Client: The target is a T9SS type A sorting domain-containing protein from Aquiflexum lacus.

Target sequence: REITMYRELPPGEILIYPNPGREESNILVQLSGPGKVEIRIFDATGRLVYEEKEKQEGSFVRNLDLRGLSAGMYQVIVNSGNEVMTGRLVKEE

Starting minibinder: DNNSVKMTEKKARQIAAFFKSTSGSKKLAEELLKLLRELIAAQKAKDKKKMEEIFEEVEKLVEKAKKEKPPDGLEEKAYSFILSMLQKVVN

Computed backbone of the complex, before any changes:
């Protein structure tokens, strides 16, 4: 069978959807290569509301549970060595 | 490089949760989780033929999800992204 080549995202791309999200949202991150990863999400006041650290992670997906969060704007920050990717997540009621 | 990150139960659950959200189908997501667990076992056994067969089943499952709920542009990118990630695990 000839191999179907599925398209990656450009390196350093972060996609967040649905955005605005209600009960959940997805984060997709294309990394340049495997490495240590930190995912942090801050509310509008700068308070940390989500954190995840992985010692060895390549490109990834995460389904986020937003049910415990107030409606509003959130900053998503993904740090992977020398790469820092940011995105805005809006939570609706 | 993504092949250095082995398929694990944690990663399988993360992918399945994403798939449930994107496809809107709990049933198809449960089917995907089962396939990803079989992939974990095939990877441990170093059974590349079985891994390729499982990937083909994942491709079929994604097509079924798209027929049940046609994806928008972001969702289409997301399906392609997941398939690319899993293809690297198999290769």
């Amino acid at each position: 069978r000839e191999i179907t080549m599925y398209r990656e995202l450009p390196p350093g791309e972060i996609l967040i959807y649905p955005n605005p999200g209600r009960e959940e949202s997805n984060i997709l991150v294309q990394l340049s290569g495997p490495g240590k990863v930190e995912i942090r999400i801050f509310d509008a006041t700068g308070r940390l509301v989500y954190e995840e650290k992985e010692k060895q992670e390549g490109s990834f997906v995460r389904n986020l549970d937003l049910r415990g969060l107030s409606a509003g704007m959130y900053q998503v920050i993904v740090n992977s060595g020398n790469e820092v990717m940011t995105g805005r997540l809006v939570k609706e009621e | 490089d993504n092949n250095s990150v082995k398929m694990t139960e944690k990663k399988a659950r993360q992918i399945a949760a994403f798939f449930k959200s994107t496809s809107g189908s709990k049933k198809l997501a449960e089917e995907l989780l089962k396939l990803l667990r079989e992939l974990i076992a095939a990877q441990k056994a170093k059974d590349k033929k079985k891994m390729e067969e499982i990937f083909e089943e994942v491709e079929k499952l994604v097509e079924k999800a798209k027929k049940e709920k046609p994806p928008d542009g972001l969702e289409e990118k997301a399906y392609s992204f997941i398939l690319s990630m899993l293809q690297k695990v198999v290769n």

Consultant: Every structure and binding effect described here is computed, with none measured in a laboratory.

Client: The first candidate has E to Y at position 59, in the binder's third helix. What does that glutamate touch, and what happens?

Consultant: It forms a salt bridge with the target's R1, and both hydrogen-bonds to and packs against the target's Y6. The replacement is predicted to impair binding. Tyrosine finds no lasting contact, probably because a neutral ring cannot reproduce the carboxylate's interactions. The starting design remains the reference.

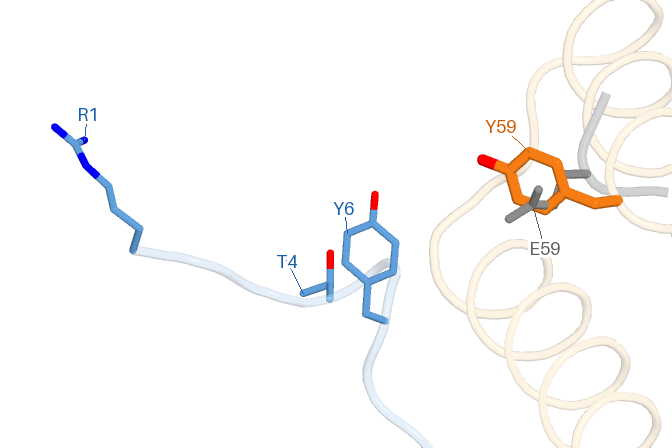
E to Y at position 59 beside target R1, T4 and Y6, with the old side chain gray, the new one orange and target residues blue. These views use one predicted model apiece and draw its polar contacts as dashes; the discussion ignores those that don't recur across predictions.

Client: What about E to R at position 56, F to R at position 81 and K to Y at position 88?

Consultant: Binder E56 pairs with target R1. In helix 4, F81 rests on target L9, L28, V29, Q30, S59 and V61, while K88 pairs with target E8. Together the replacements are predicted to destabilize the complex severely. No reliable binding arrangement emerges. Removing salt bridges and placing a charge on a greasy patch could each contribute.

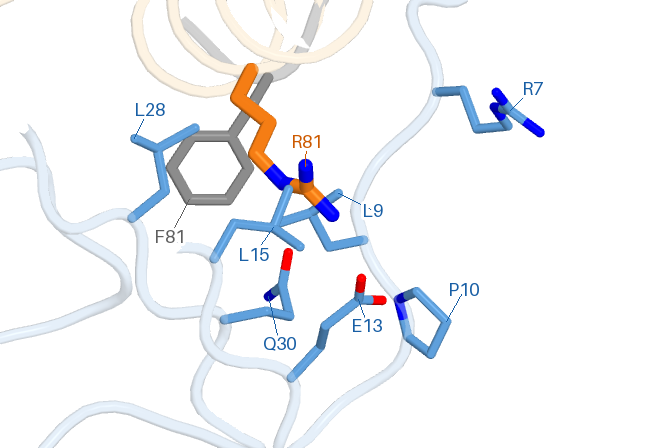
F to R at position 81, overlaid on the earlier design's pose, near target L9, L15 and L28.

Client: And S to W at position 84?

Consultant: This helix 4 serine sits against target Y6. Tryptophan is expected to hurt. It reaches target Y6, R7 and E8, but the binder loses K88's salt bridge to E8, K11's to target E57, and Q87's hydrogen bond to the backbone of target T4. The bulky ring may displace useful neighbors.

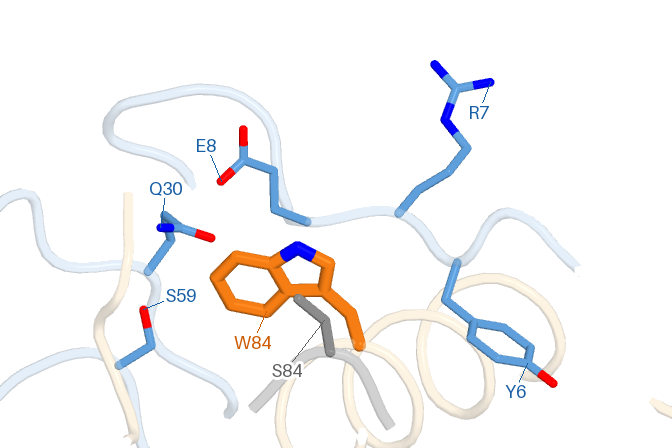
S to W at position 84, with target Y6, R7 and E8.

Client: Next come A to G at position 17, K to E at position 26 and K to F at position 77.

Consultant: Binder A17, in helix 1, packs against target N63. K26, in helix 2, has no lasting contact, and K77, in helix 4, only grazes target L15. The combination is predicted to stabilize the complex and becomes the reference. G17 makes little contact and E26 stays uninvolved, while F77 lies against target R7, E8, L9 and L15. Binder K10 also gains a salt bridge to target E52, although Q14 and T22 lose hydrogen bonds. Covering the leucines with a ring is a plausible benefit, but this candidate cannot separate the replacements.

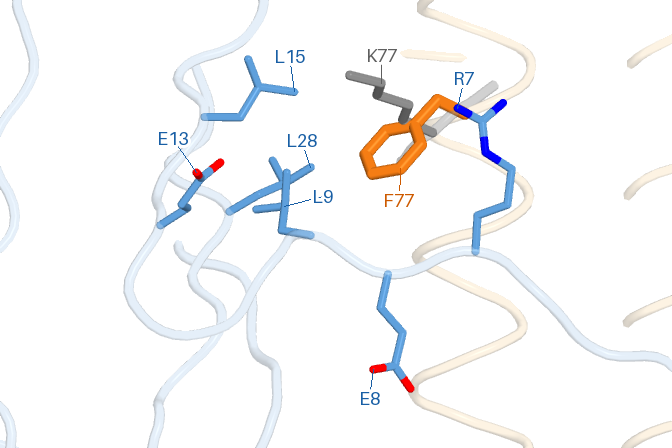
K to F at position 77, with target R7, E8, L9 and L15.

Client: What does S to K at position 21 do?

Consultant: The serine, in helix 1, hydrogen-bonds to target E24 and N26. Lysine is predicted to impair binding sharply. It forms a salt bridge with E24, but the hydrogen bonds go, and binder Q14 loses its hold on target R62 and N63. The site seems to suit a short polar group better than a long charged one.

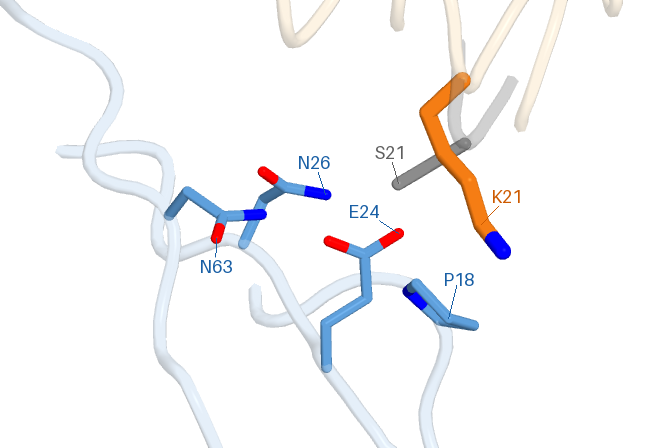
S to K at position 21, with target E24, N26 and N63.

Client: How about Q to N at position 14?

Consultant: In the reference, this helix 1 glutamine packs against target R62 and N63 and hydrogen-bonds to the N63 backbone. Asparagine is expected to help greatly, making this the new reference. It keeps the backbone bond and now packs against V61 and R62. A shorter amide may fit that strand with less flexibility to give up, though the modest change in contacts hardly explains so large an effect.

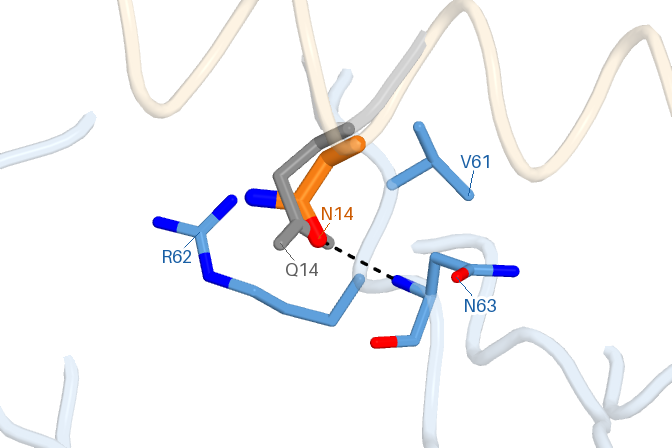
Q to N at position 14, with target V61, R62 and N63.

Client: Then T to I at position 22?

Consultant: By now this helix 1 threonine only brushes target Y17. Predicted binding is essentially unchanged, so the reference stands. Isoleucine makes the same faint contact, suggesting that this position contributes little.

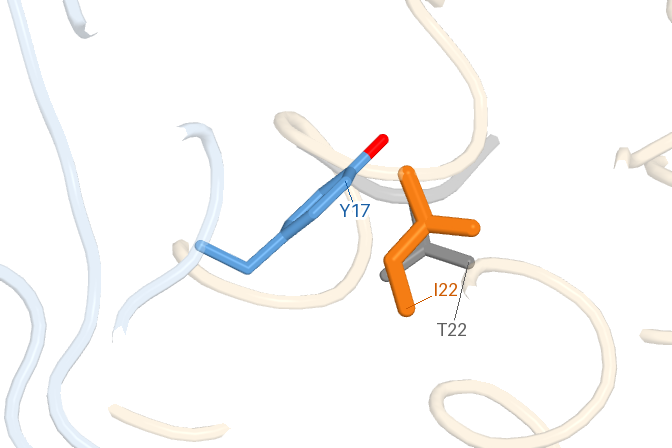
T to I at position 22, beside target Y17.

Client: What follows from K to V at position 88?

Consultant: The lysine supplies the salt bridge to target E8. A large destabilization of the complex is predicted. Valine has no steady partner, and binder F55, E59 and S80 lose interactions with target Y6 and R7. The charge pair may steady that whole loop.

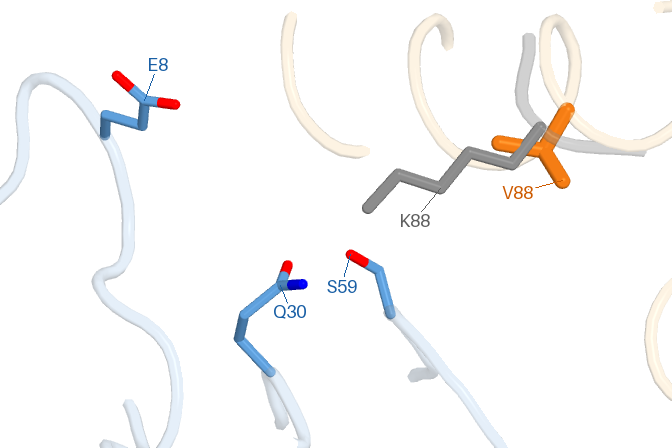
K to V at position 88, with target E8, Q30 and S59.

Client: Consider F to Y at position 18, E to D at position 75 and F to Y at position 77.

Consultant: Binder F18, in helix 1, packs against target Y17, N26, L28 and V61. E75, in helix 4, skims Y17, and F77 covers target R7, E8, L9 and L15. This set is expected to hurt badly. Yet binder Y18 keeps the same partners, D75 hydrogen-bonds to target Y17, and Y77 trades packing on E8 for a hydrogen bond to the L9 backbone. These contacts do not explain the loss, though burying hydroxyl groups may be costly.

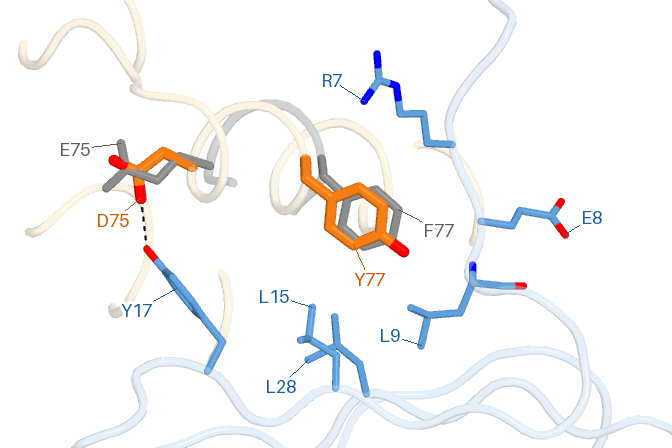
F to Y at position 77 and E to D at position 75, with target L9, L15 and Y17.

Client: And G to V at position 17, F to I at position 77 and K to A at position 88?

Consultant: Binder G17 lightly touches target E24, N26 and N63, F77 spans the patch around target L9 and L15, and K88 pairs with target E8. The complex is predicted to be heavily destabilized. Its arrangement is too uncertain to assign contacts. Losing the ring and the charge could both matter, and valine's role is unknown.

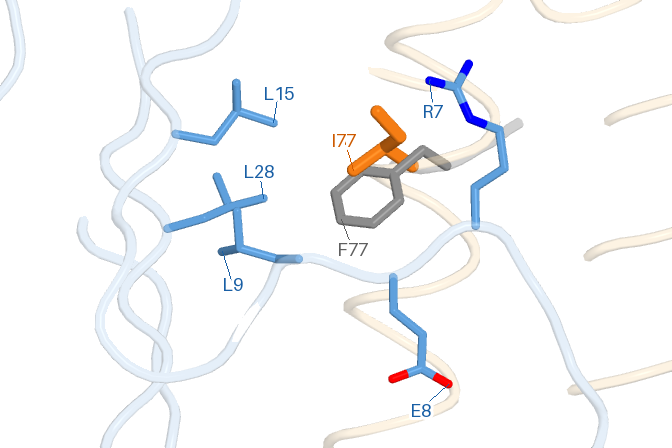
F to I at position 77, with target R7, E8, L9 and L15.

Client: What about F to K at position 77 alone?

Consultant: The ring lies across target R7, E8, L9 and L15. Restoring the original lysine is predicted to impair binding greatly. It scarcely reaches L9, and binder S84 loses a hydrogen bond to E8. This supports the idea that phenylalanine contributed to the earlier combined gain.

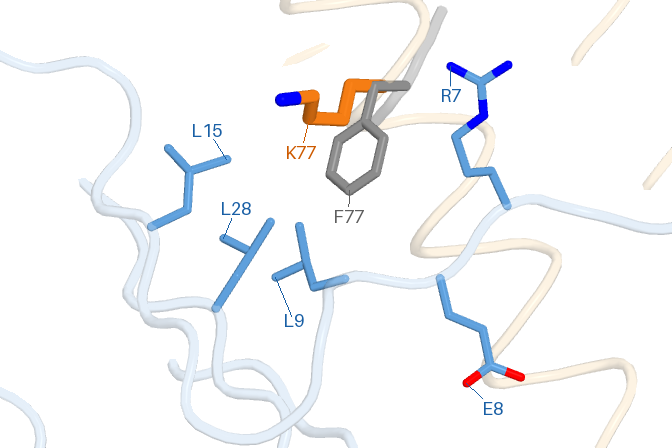
F to K at position 77, with target R7, E8, L9 and L15.

Client: Take N to S at position 14, I to V at position 15 and F to Y at position 55.

Consultant: Binder N14 contacts target V61, R62 and N63, neighboring I15 grazes V61, and F55, in helix 3, packs against target Y6. Together they are expected to hurt considerably. S14 hydrogen-bonds to R62 and the N63 backbone but no longer packs on V61, while V15 changes little. Y55 leaves Y6, and binder E59 and S80 lose their bonds to Y6 and R7. Either region could be responsible.

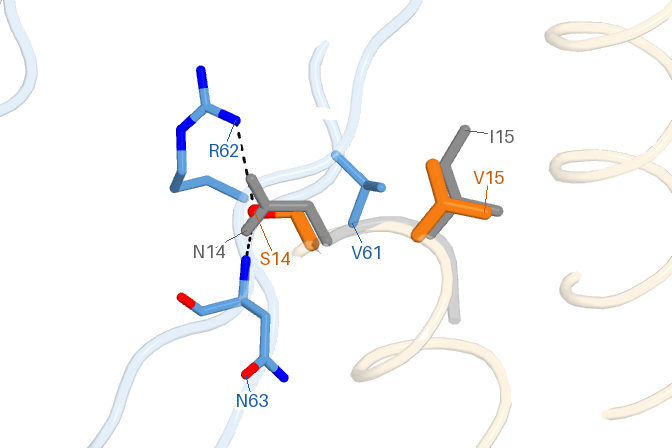
N to S at position 14 and I to V at position 15, with target V61, R62 and N63.

Client: How do E to K at position 59, F to V at position 81 and K to Q at position 88 fare?

Consultant: In the reference, binder E59 hydrogen-bonds to target Y6, F81 rests on target L9, L28 and S59, and K88 pairs with target E8. The prediction is strongly impaired binding, with no dependable placement of the binder. Reversing a charge, shrinking a ring and neutralizing the lysine are all possible causes.

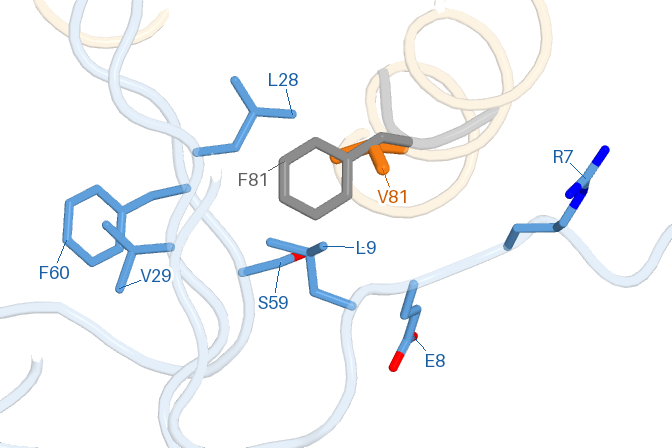
F to V at position 81, overlaid on the earlier design's pose, near target L9, L28 and S59.

Client: And F to I at position 77 by itself?

Consultant: Again, the ring's partners are target R7, E8, L9 and L15. Isoleucine is predicted to destabilize the complex markedly. Like lysine, it makes only a glancing contact with L9. Hydrophobicity alone appears insufficient, and the ring's reach and flat face probably matter.

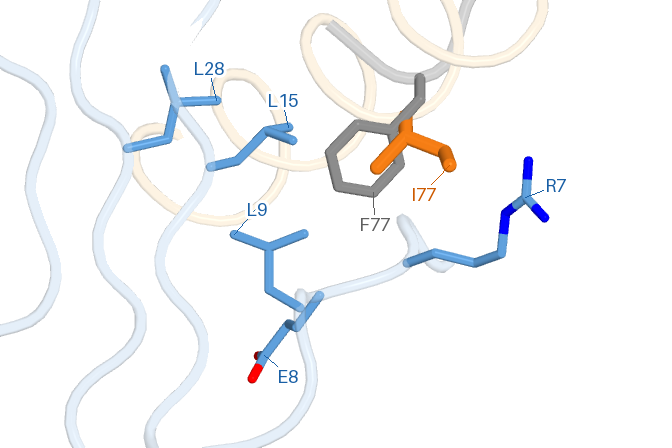
F to I at position 77, with target L9, L15 and L28.

Client: What of E to Y at position 52, E to H at position 75 and M to H at position 85?

Consultant: Binder E52, in helix 3, has no steady partner, and E75 brushes target Y17. M85, in helix 4, lies along target S59, F60 and V61. These replacements are expected to hurt substantially. Y52 reaches target R1, H75 has no lasting contact, and H85 swaps the methionine's packing for a hydrogen bond to the S59 backbone. That lost nonpolar contact is a likely cause, though it is not isolated.

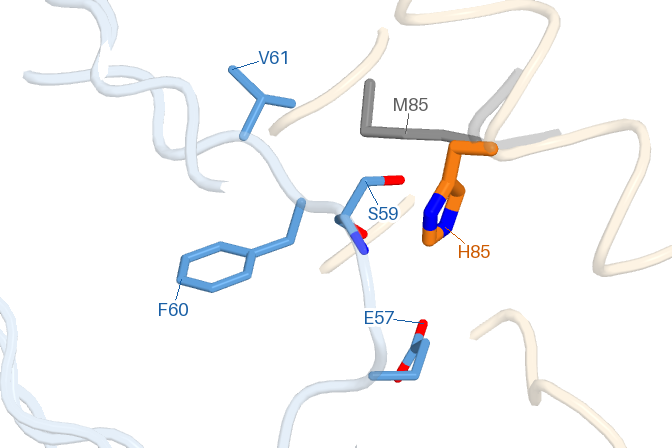
M to H at position 85, with target S59, F60 and V61.

Client: What happens with K to F at position 88?

Consultant: The lysine's partner is still target E8. Phenylalanine is predicted to impair binding severely, and no trustworthy docked structure results. Nonpolar bulk apparently cannot stand in for the positive charge.

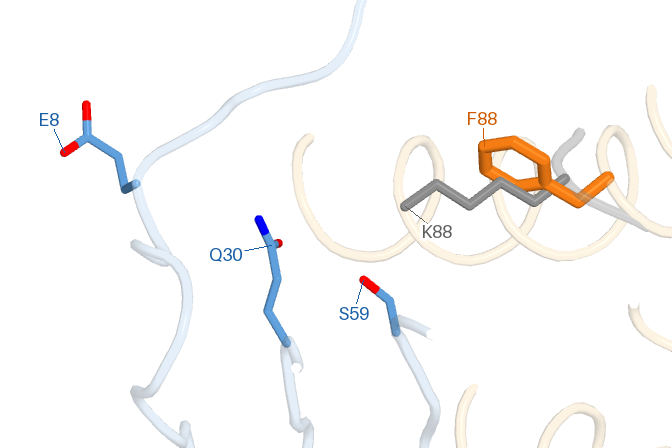
K to F at position 88, with target E8, Q30 and S59.

Client: And K to E at position 88?

Consultant: This reverses the charge paired with target E8. It is expected to hurt a great deal. Glutamate finds no partner, and the same interactions with target Y6 and R7 disappear as with valine. Repulsion may contribute, but the missing positive charge is the common factor.

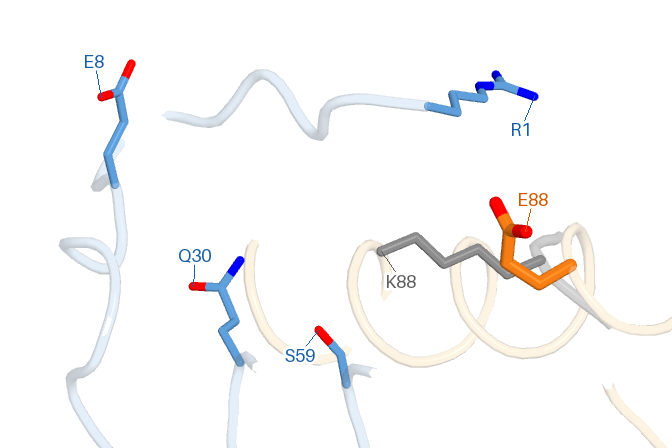
K to E at position 88, with target R1, E8 and Q30.

Client: How about E to Y at position 52, E to Y at position 59 and S to R at position 80?

Consultant: Binder E52 is unengaged and E59 hydrogen-bonds to target Y6. S80, in helix 4, nestles against target R7 and bonds to its backbone. The set is predicted to destabilize the complex greatly. Neither tyrosine makes steady contact. R80 forms a salt bridge with target E8, but binder F55, L83 and S84 all stop packing against Y6. The new charge pair seemingly cannot offset the disturbance along that loop.

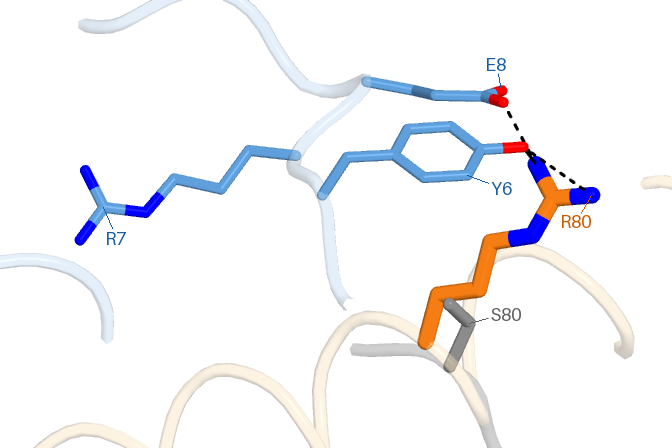
S to R at position 80, with target Y6, R7 and E8.

Client: Which design comes out best overall?

Consultant: It carries Q to N at position 14, A to G at position 17, K to E at position 26 and K to F at position 77. It is predicted to bind far better than the starting design, with a confidently modelled interface.

Final sequence: DNNSVKMTEKKARNIAGFFKSTSGSEKLAEELLKLLRELIAAQKAKDKKKMEEIFEEVEKLVEKAKKEKPPDGLEEFAYSFILSMLQKVVN

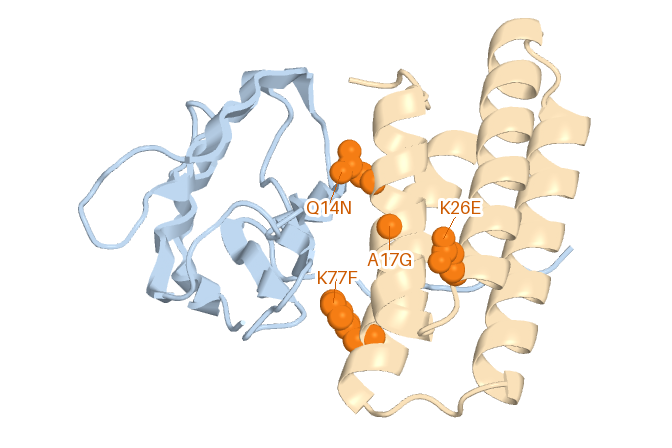
The final complex, with the target pale blue, the binder pale orange and side chains that differ from the start as orange spheres.

Client: So what does this target want from a binder?

Consultant: Single replacements give the clearest guidance. The predictions favor lysine at binder position 88 opposite target E8, and phenylalanine at 77 across target L9 and L15. They also favor asparagine at 14 against target V61 to N63, serine at 21 beside target E24 and N26, and glutamate at 59 and a small residue at 84 beside target Y6.

Binder F18, F55, F81 and M85 supply nonpolar packing, E56 pairs with target R1, and S80 bonds to the target's R7 backbone, but these change only in combinations, so their individual importance is less certain.

The predictions disfavor removing the charge at 88, losing the ring at 77, and putting much larger side chains at 21 or 84. A new salt bridge or extra packing tends not to pay when it displaces existing contacts.